Engineer: The target is an OmpR/PhoB-type domain-containing protein from Paenibacillus: MSENIKNVTFLRDHCYVDFDRAIFVNHDLPCALSRIETSLLTCLVSKLGHIVTYGELIIFVTEPITPNELHVHMSRIRKKIEDKSTSNNLISVRGVGYILIST

The starting nanobody is: EVQLVESGGGLVQPGGSLRLSCAASGFTISSAIMAWYRQAPGKGRELVAGINPSDHIVYADSVKGRFTISRDNAKNTLYLQMNSLRPEDTAVYYCAARVRVRISTSWKEHWGQGTLVTVSS

Co-folded model of the target and the binder:
Amino acid sequence: MSENIKNVTFLRDHCYVDFDRAIFVNHDLPCALSRIETSLLTCLVSKLGHIVTYGELIIFVTEPITPNELHVHMSRIRKKIEDKSTSNNLISVRGVGYILIST
Amino acid sequence: EVQLVESGGGLVQPGGSLRLSCAASGFTISSAIMAWYRQAPGKGRELVAGINPSDHIVYADSVKGRFTISRDNAKNTLYLQMNSLRPEDTAVYYCAARVRVRISTSWKEHWGQGTLVTVSS
């Protein structure tokens, strides 16, 4: 039997998503994630390091969103998780989807 | 154990119709993300249609207005009604499920073996 005691995913040292609290923590500084952003991150984490297509991301969200709205939410996620040192954990594959990586 | 069994593929003329079925066992389809994918020879796999537990539905642009995804929760079966079929719809069609693993954010992905659809003049 496999159990997760904490529902967190590290993207890089000291930077992680806490899915239970719906926050991204950057060196102990929390940033709130919307319900849609949390759902999208959940989907990306389920395939960490692999391409997740636009359609796969859209059907994972409980509320209907268009592809244009998906890109807006992804931009918001990127701004919340990005680092001024240019570490890029969320990679866009134009015309296909997105990849979330851990560094 | 989770199983997905596709059926309903075959040879059909352009403009014709087929209905694909995917009988699911080992989980309740109404609580899973269910989808149809297709793969033409020499091509990558692509999403055709999907439905989530809140009945949110997506279609690939190439099939909108021609294909309809649905499910029968009592029969635990997913369907794809394919109308106005074109030669470019020729592919192996796969049923896929993403099933949530208990209380975690993890999802386990399951696939059927596929059913061939050939649209030939």

What is the site like?

Analyst: It spans target helices and loops, with hydrophobic Phe19, Val45, Ile58, Ile59 and Phe60 alongside charged Lys47 and Glu56. Numbering is sequential along each chain, not an antibody scheme. Every structure and outcome here is computed rather than measured.

Engineer: With the start as the baseline, what does N52F/R98Y do?

Analyst: It is predicted to weaken binding. Aromatic rings replace a CDR2 amide and a CDR3 positive charge, but neither design is placed reliably on the target, so contacts cannot explain why.

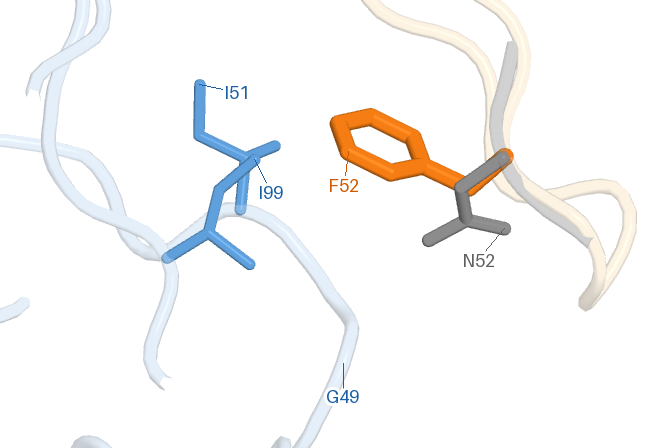
N52F near target Gly49, Ile51 and Ile99, with the old binder overlaid on the new pose, old side chain gray, new orange and target residues blue. Only one of the repeated predictions is pictured each time, with dashes for its possible hydrogen bonds; only those that persist from model to model count as bonds in the text.

Engineer: And I33D/R98K/S104V?

Analyst: Predicted affinity falls. CDR1 trades a hydrophobic residue for an acid, while CDR3 keeps its charge and loses a hydroxyl. The placement remains uncertain.

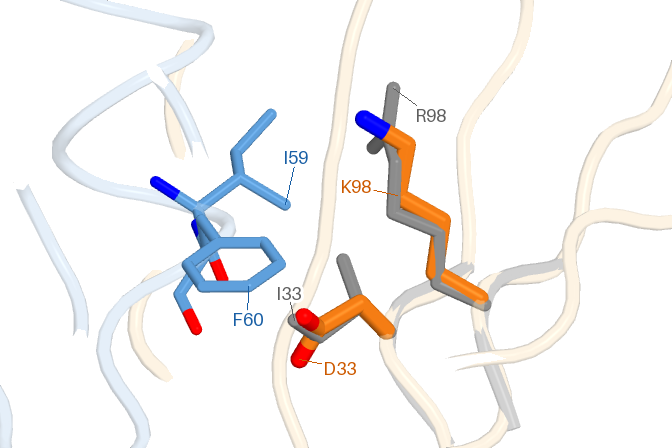
R98K/I33D near target Ile59 and Phe60, with the old binder overlaid on the new pose.

Engineer: What about I33L/S54Y?

Analyst: This variant is less likely to bind, by the model. It reshapes a CDR1 side chain and adds a ring to CDR2, with no dependable contacts to interpret.

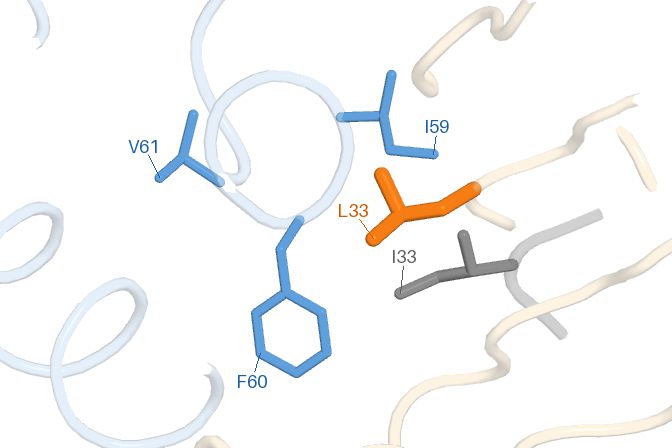
I33L beside target Ile59, Phe60 and Val61.

Engineer: How does H56I/R102S fare?

Analyst: It is predicted to be tolerated, with no real change. A more hydrophobic CDR2 and less positive CDR3 leave the pose unresolved, and the baseline stays.

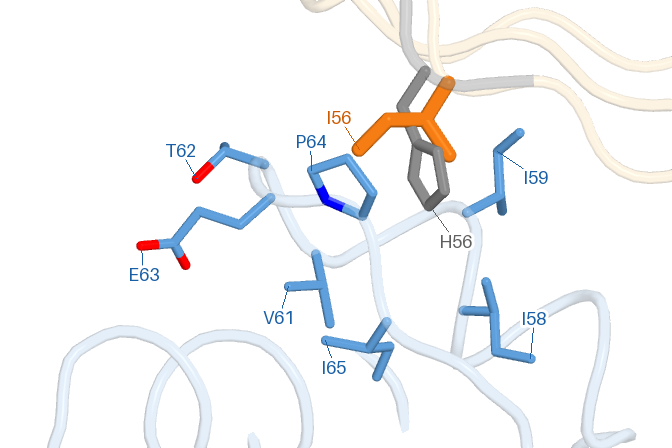
H56I near target Ile58, Ile59 and Pro64.

Engineer: And T105G/W107N?

Analyst: That step is predicted to be damaging. Both mutations remove bulk from CDR3, though without a trustworthy pose the cause is unclear.

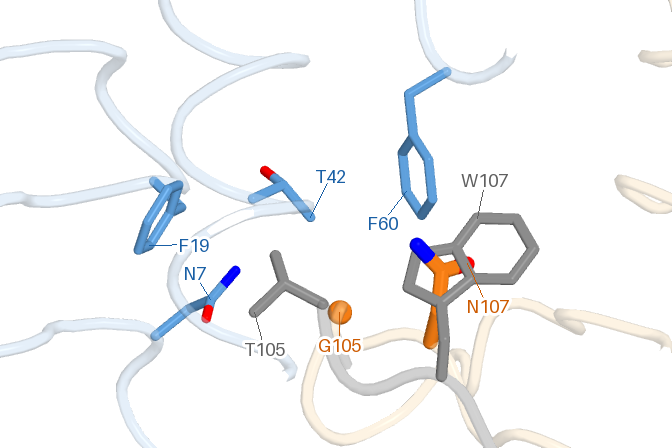
T105G/W107N with target Asn7, Phe19, Thr42 and Phe60.

Engineer: What comes of I33D/N52L/R98K?

Analyst: Predicted affinity drops. An acid in CDR1, leucine in CDR2 and lysine in CDR3 still give no settled interface to examine.

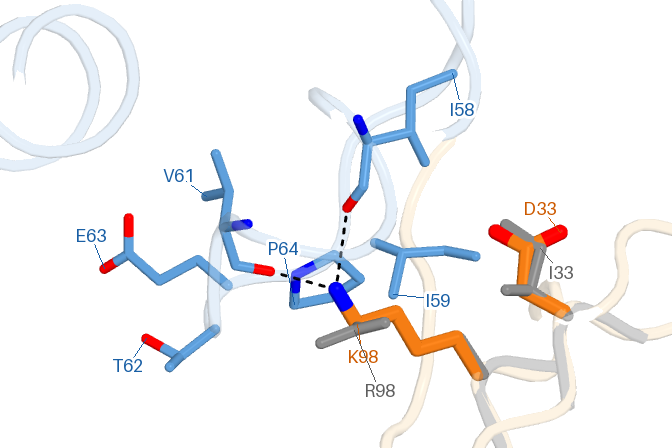
R98K/I33D near target Ile59, Val61 and Thr62, with the old binder overlaid on the new pose.

Engineer: What about R98D/T105I/S106I?

Analyst: It is predicted to strengthen binding greatly and becomes the baseline. A well-defined pose appears, with all three CDR3 residues engaged. Asp98 forms a salt bridge with target Lys47, Ile105 rests against target Asn7 and Phe19, and Ile106 meets target Val45 and Ser46. Complementary charge and added hydrophobic surface plausibly both help, but their contributions are not separated.

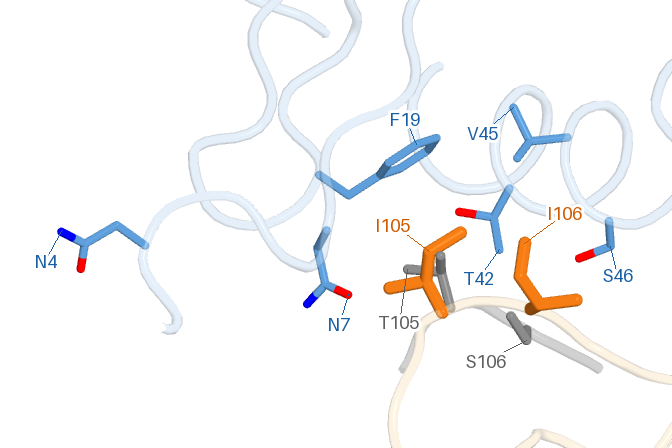
T105I/S106I with target Asn7, Phe19, Val45 and Ser46.

Engineer: And M34L/N52Q on that baseline?

Analyst: It is predicted to destabilize the complex severely, leaving no reliable pose. In the baseline, CDR1 Met34 only grazes target Ile59, whereas Asn52 lies against it and hydrogen-bonds to the target backbone at Ile59 and Val61. Glutamine's extra carbon may misplace the amide, although M34L could also matter.

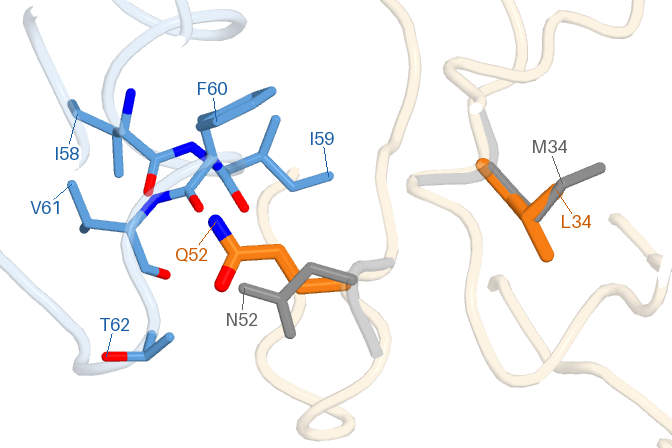
N52Q/M34L near target Ile59 and Val61, with the variant overlaid on the earlier pose.

Engineer: What does V58Y do?

Analyst: Predicted affinity rises, and the mutation is kept. Valine at this CDR2 position touches only target Ile59, while tyrosine also covers target Gly55 and Ile58, suggesting that the broad ring suits this helix surface. Elsewhere, binder Leu47 gains contact with target Glu56, and binder His56 with target Ile58.

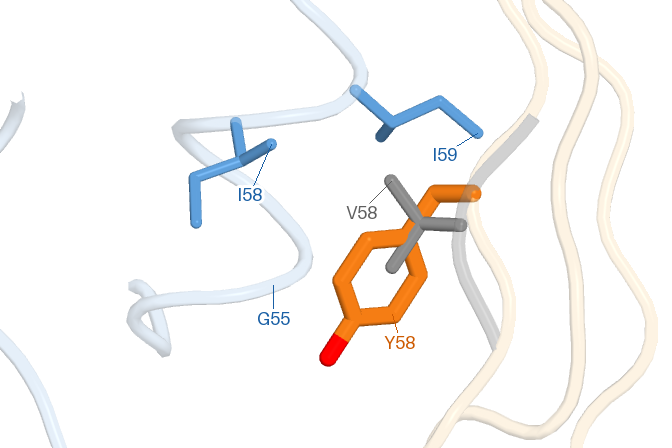
V58Y against target Gly55, Ile58 and Ile59.

Engineer: How about S54N/I103G?

Analyst: The pair is predicted to be advantageous and joins the baseline. In CDR2, Asn54 sits against target Thr62, which serine only brushes. In CDR3, Ile103 skims target Asn7 and its replacement skims target Lys6. Closer CDR2 packing or shedding a little-used hydrophobic group could account for the gain.

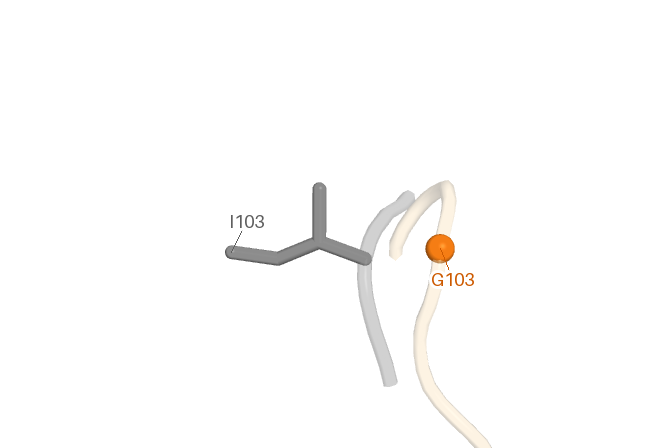
I103G, with no target residue near enough to draw.

Engineer: And N52T/G103W?

Analyst: This variant is far less likely to bind, by the model, and its placement becomes uncertain. Short, branched threonine may miss the target backbone that Asn52 reaches. Tryptophan also replaces a flexible glycine that hardly meets the target, so the cause is ambiguous.

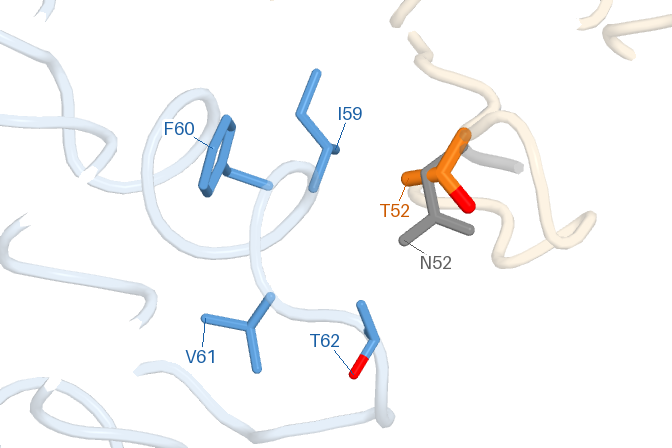
N52T beside target Ile59, Phe60 and Val61.

Engineer: What happens with I33Y/W107I?

Analyst: Predicted affinity falls sharply, and no dependable pose remains. Baseline Ile33 nestles against target Ile59 and Phe60. Trp107 also leans on that phenylalanine, while its backbone hydrogen-bonds to target Ser46. Enlarging one side chain and shrinking the other may spoil the fit around the target's ring.

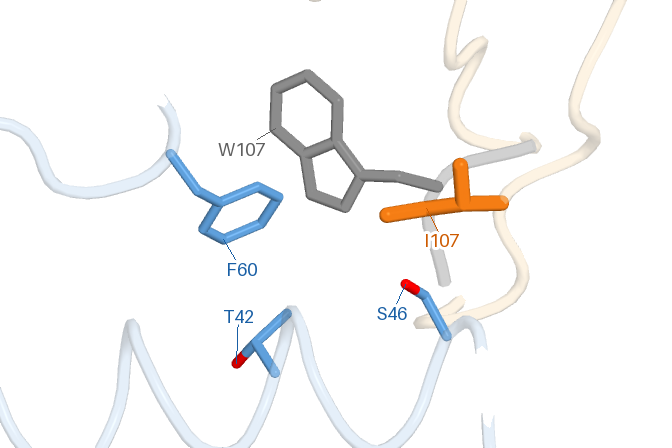
W107I with target Thr42, Ser46 and Phe60.

Engineer: And N52V/Y58S/W107E?

Analyst: It is predicted to be highly damaging, again without a clear pose. Valine cannot make Asn52's side-chain hydrogen bonds, serine lacks Tyr58's reach across the target helix, and glutamate puts charge where Trp107 meets target Phe60. Any of these could contribute.

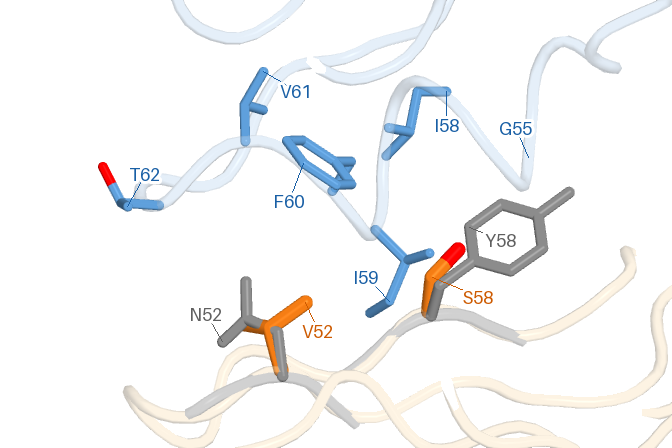
N52V/Y58S near target Gly55, Ile59 and Val61, with the variant overlaid on the earlier pose.

Engineer: What about I33Y/N54D/I57M?

Analyst: This step is predicted to weaken binding greatly. Tyr33 retains contact with target Ile59 and Phe60 and adds a hydrogen bond to the latter's backbone. Binder Leu47 gains packing with target Ile59, and Asp98 with target Phe60. However, Asp54 only grazes target Thr62, CDR2 Met57 loses isoleucine's faint touch on target Ile59, and framework Tyr37 stops packing against target Glu56. These mixed changes do not readily explain so large a drop.

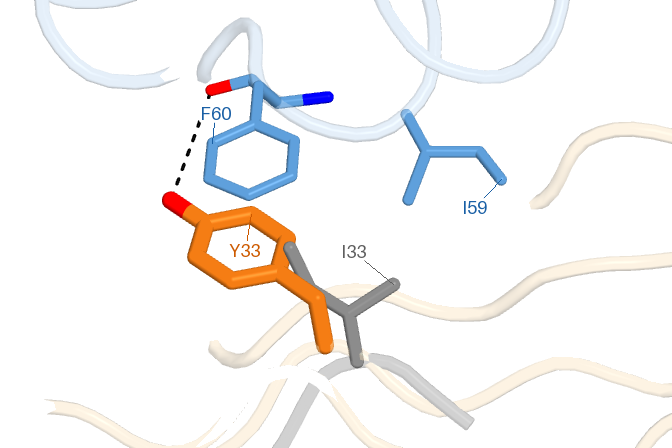
I33Y against target Ile59 and Phe60.

Engineer: How does I33F/H56L/D98R fare?

Analyst: Predicted affinity falls steeply. Phe33 keeps isoleucine's partners, and Leu56, like histidine, touches target Pro64. Arg98 gains a salt bridge to target Glu56 and a hydrogen bond to the target's Cys43 backbone, but presses a positive charge against target Lys47, aspartate's former partner. Binder Glu109 also approaches target Glu56. Repulsion between like charges may outweigh the new bonds.

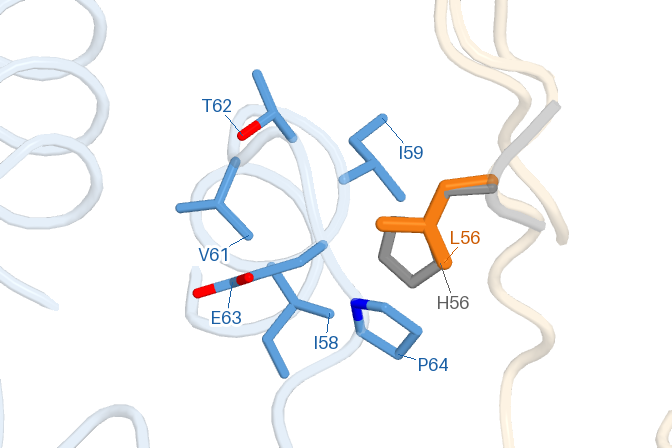
H56L near target Thr62, Glu63 and Pro64.

Engineer: And H56I/Y58M/G103W?

Analyst: It is predicted to destabilize the complex. Ile56 extends histidine's contact with target Pro64 to Thr62 and Glu63, but Met58 loses tyrosine's contact with target Ile58, a possible cause. Position 103 goes from brushing target Lys6 to brushing Asn7, so tryptophan there need not abolish the pose.

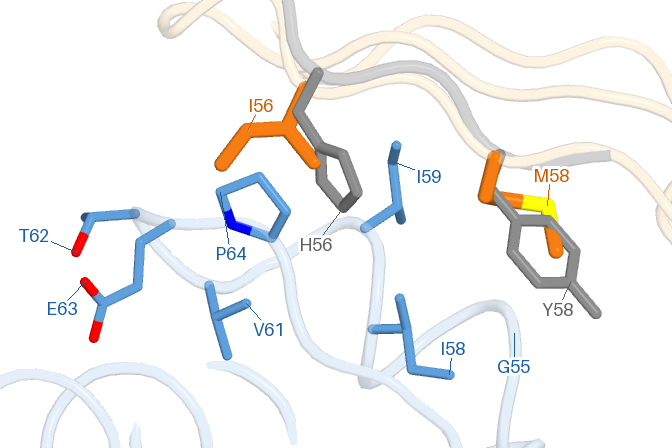
H56I/Y58M with target Gly55, Ile58, Ile59 and Pro64.

Engineer: What does N52L do?

Analyst: It is predicted to be severely damaging on its own, and the pose becomes unreliable. Leucine is close to asparagine in size, but its side chain cannot hydrogen-bond to the backbone of target Ile59 and Val61. Together with the glutamine, threonine and valine variants, this suggests a need for a precisely placed amide.

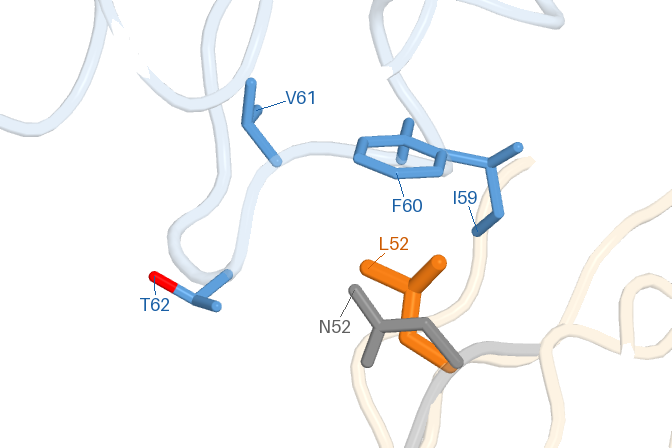
N52L near target Ile59 and Val61, with the variant overlaid on the earlier pose.

Engineer: Which design comes out best overall?

Analyst: The one carrying S54N/V58Y/R98D/I103G/T105I/S106I has a confidently modelled interface and far higher predicted affinity than the start: EVQLVESGGGLVQPGGSLRLSCAASGFTISSAIMAWYRQAPGKGRELVAGINPNDHIYYADSVKGRFTISRDNAKNTLYLQMNSLRPEDTAVYYCAADVRVRGSIIWKEHWGQGTLVTVSS

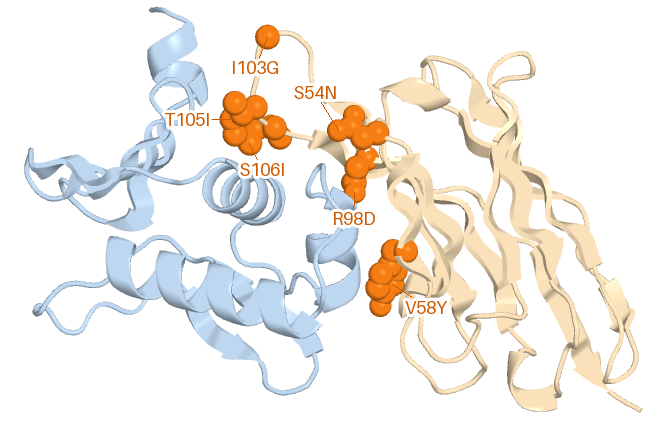
The final complex, with the target pale blue, the binder pale orange and side chains that differ from the start as orange spheres.

Engineer: So what does this target want from a binder?

Analyst: The predictions favor covering the target's Ile58, Ile59 and Phe60 patch with the binder's aliphatic Ile33 and aromatic Tyr58 and Trp107, while Asn52 bonds to the adjacent backbone. They also favor an acid at binder position 98 facing target Lys47, and hydrophobic residues at 105 and 106 against target Phe19 and Val45. Binder Asn54 and His56 meet the target loop at Thr62 and Pro64, while framework Tyr37 and Leu47 engage target Glu56.

The predictions disfavor replacing Asn52, restoring arginine at 98, removing the rings at 58 or 107, or putting a ring at 33. Only V58Y and N52L appear as single mutations, so the other preferences are less certain.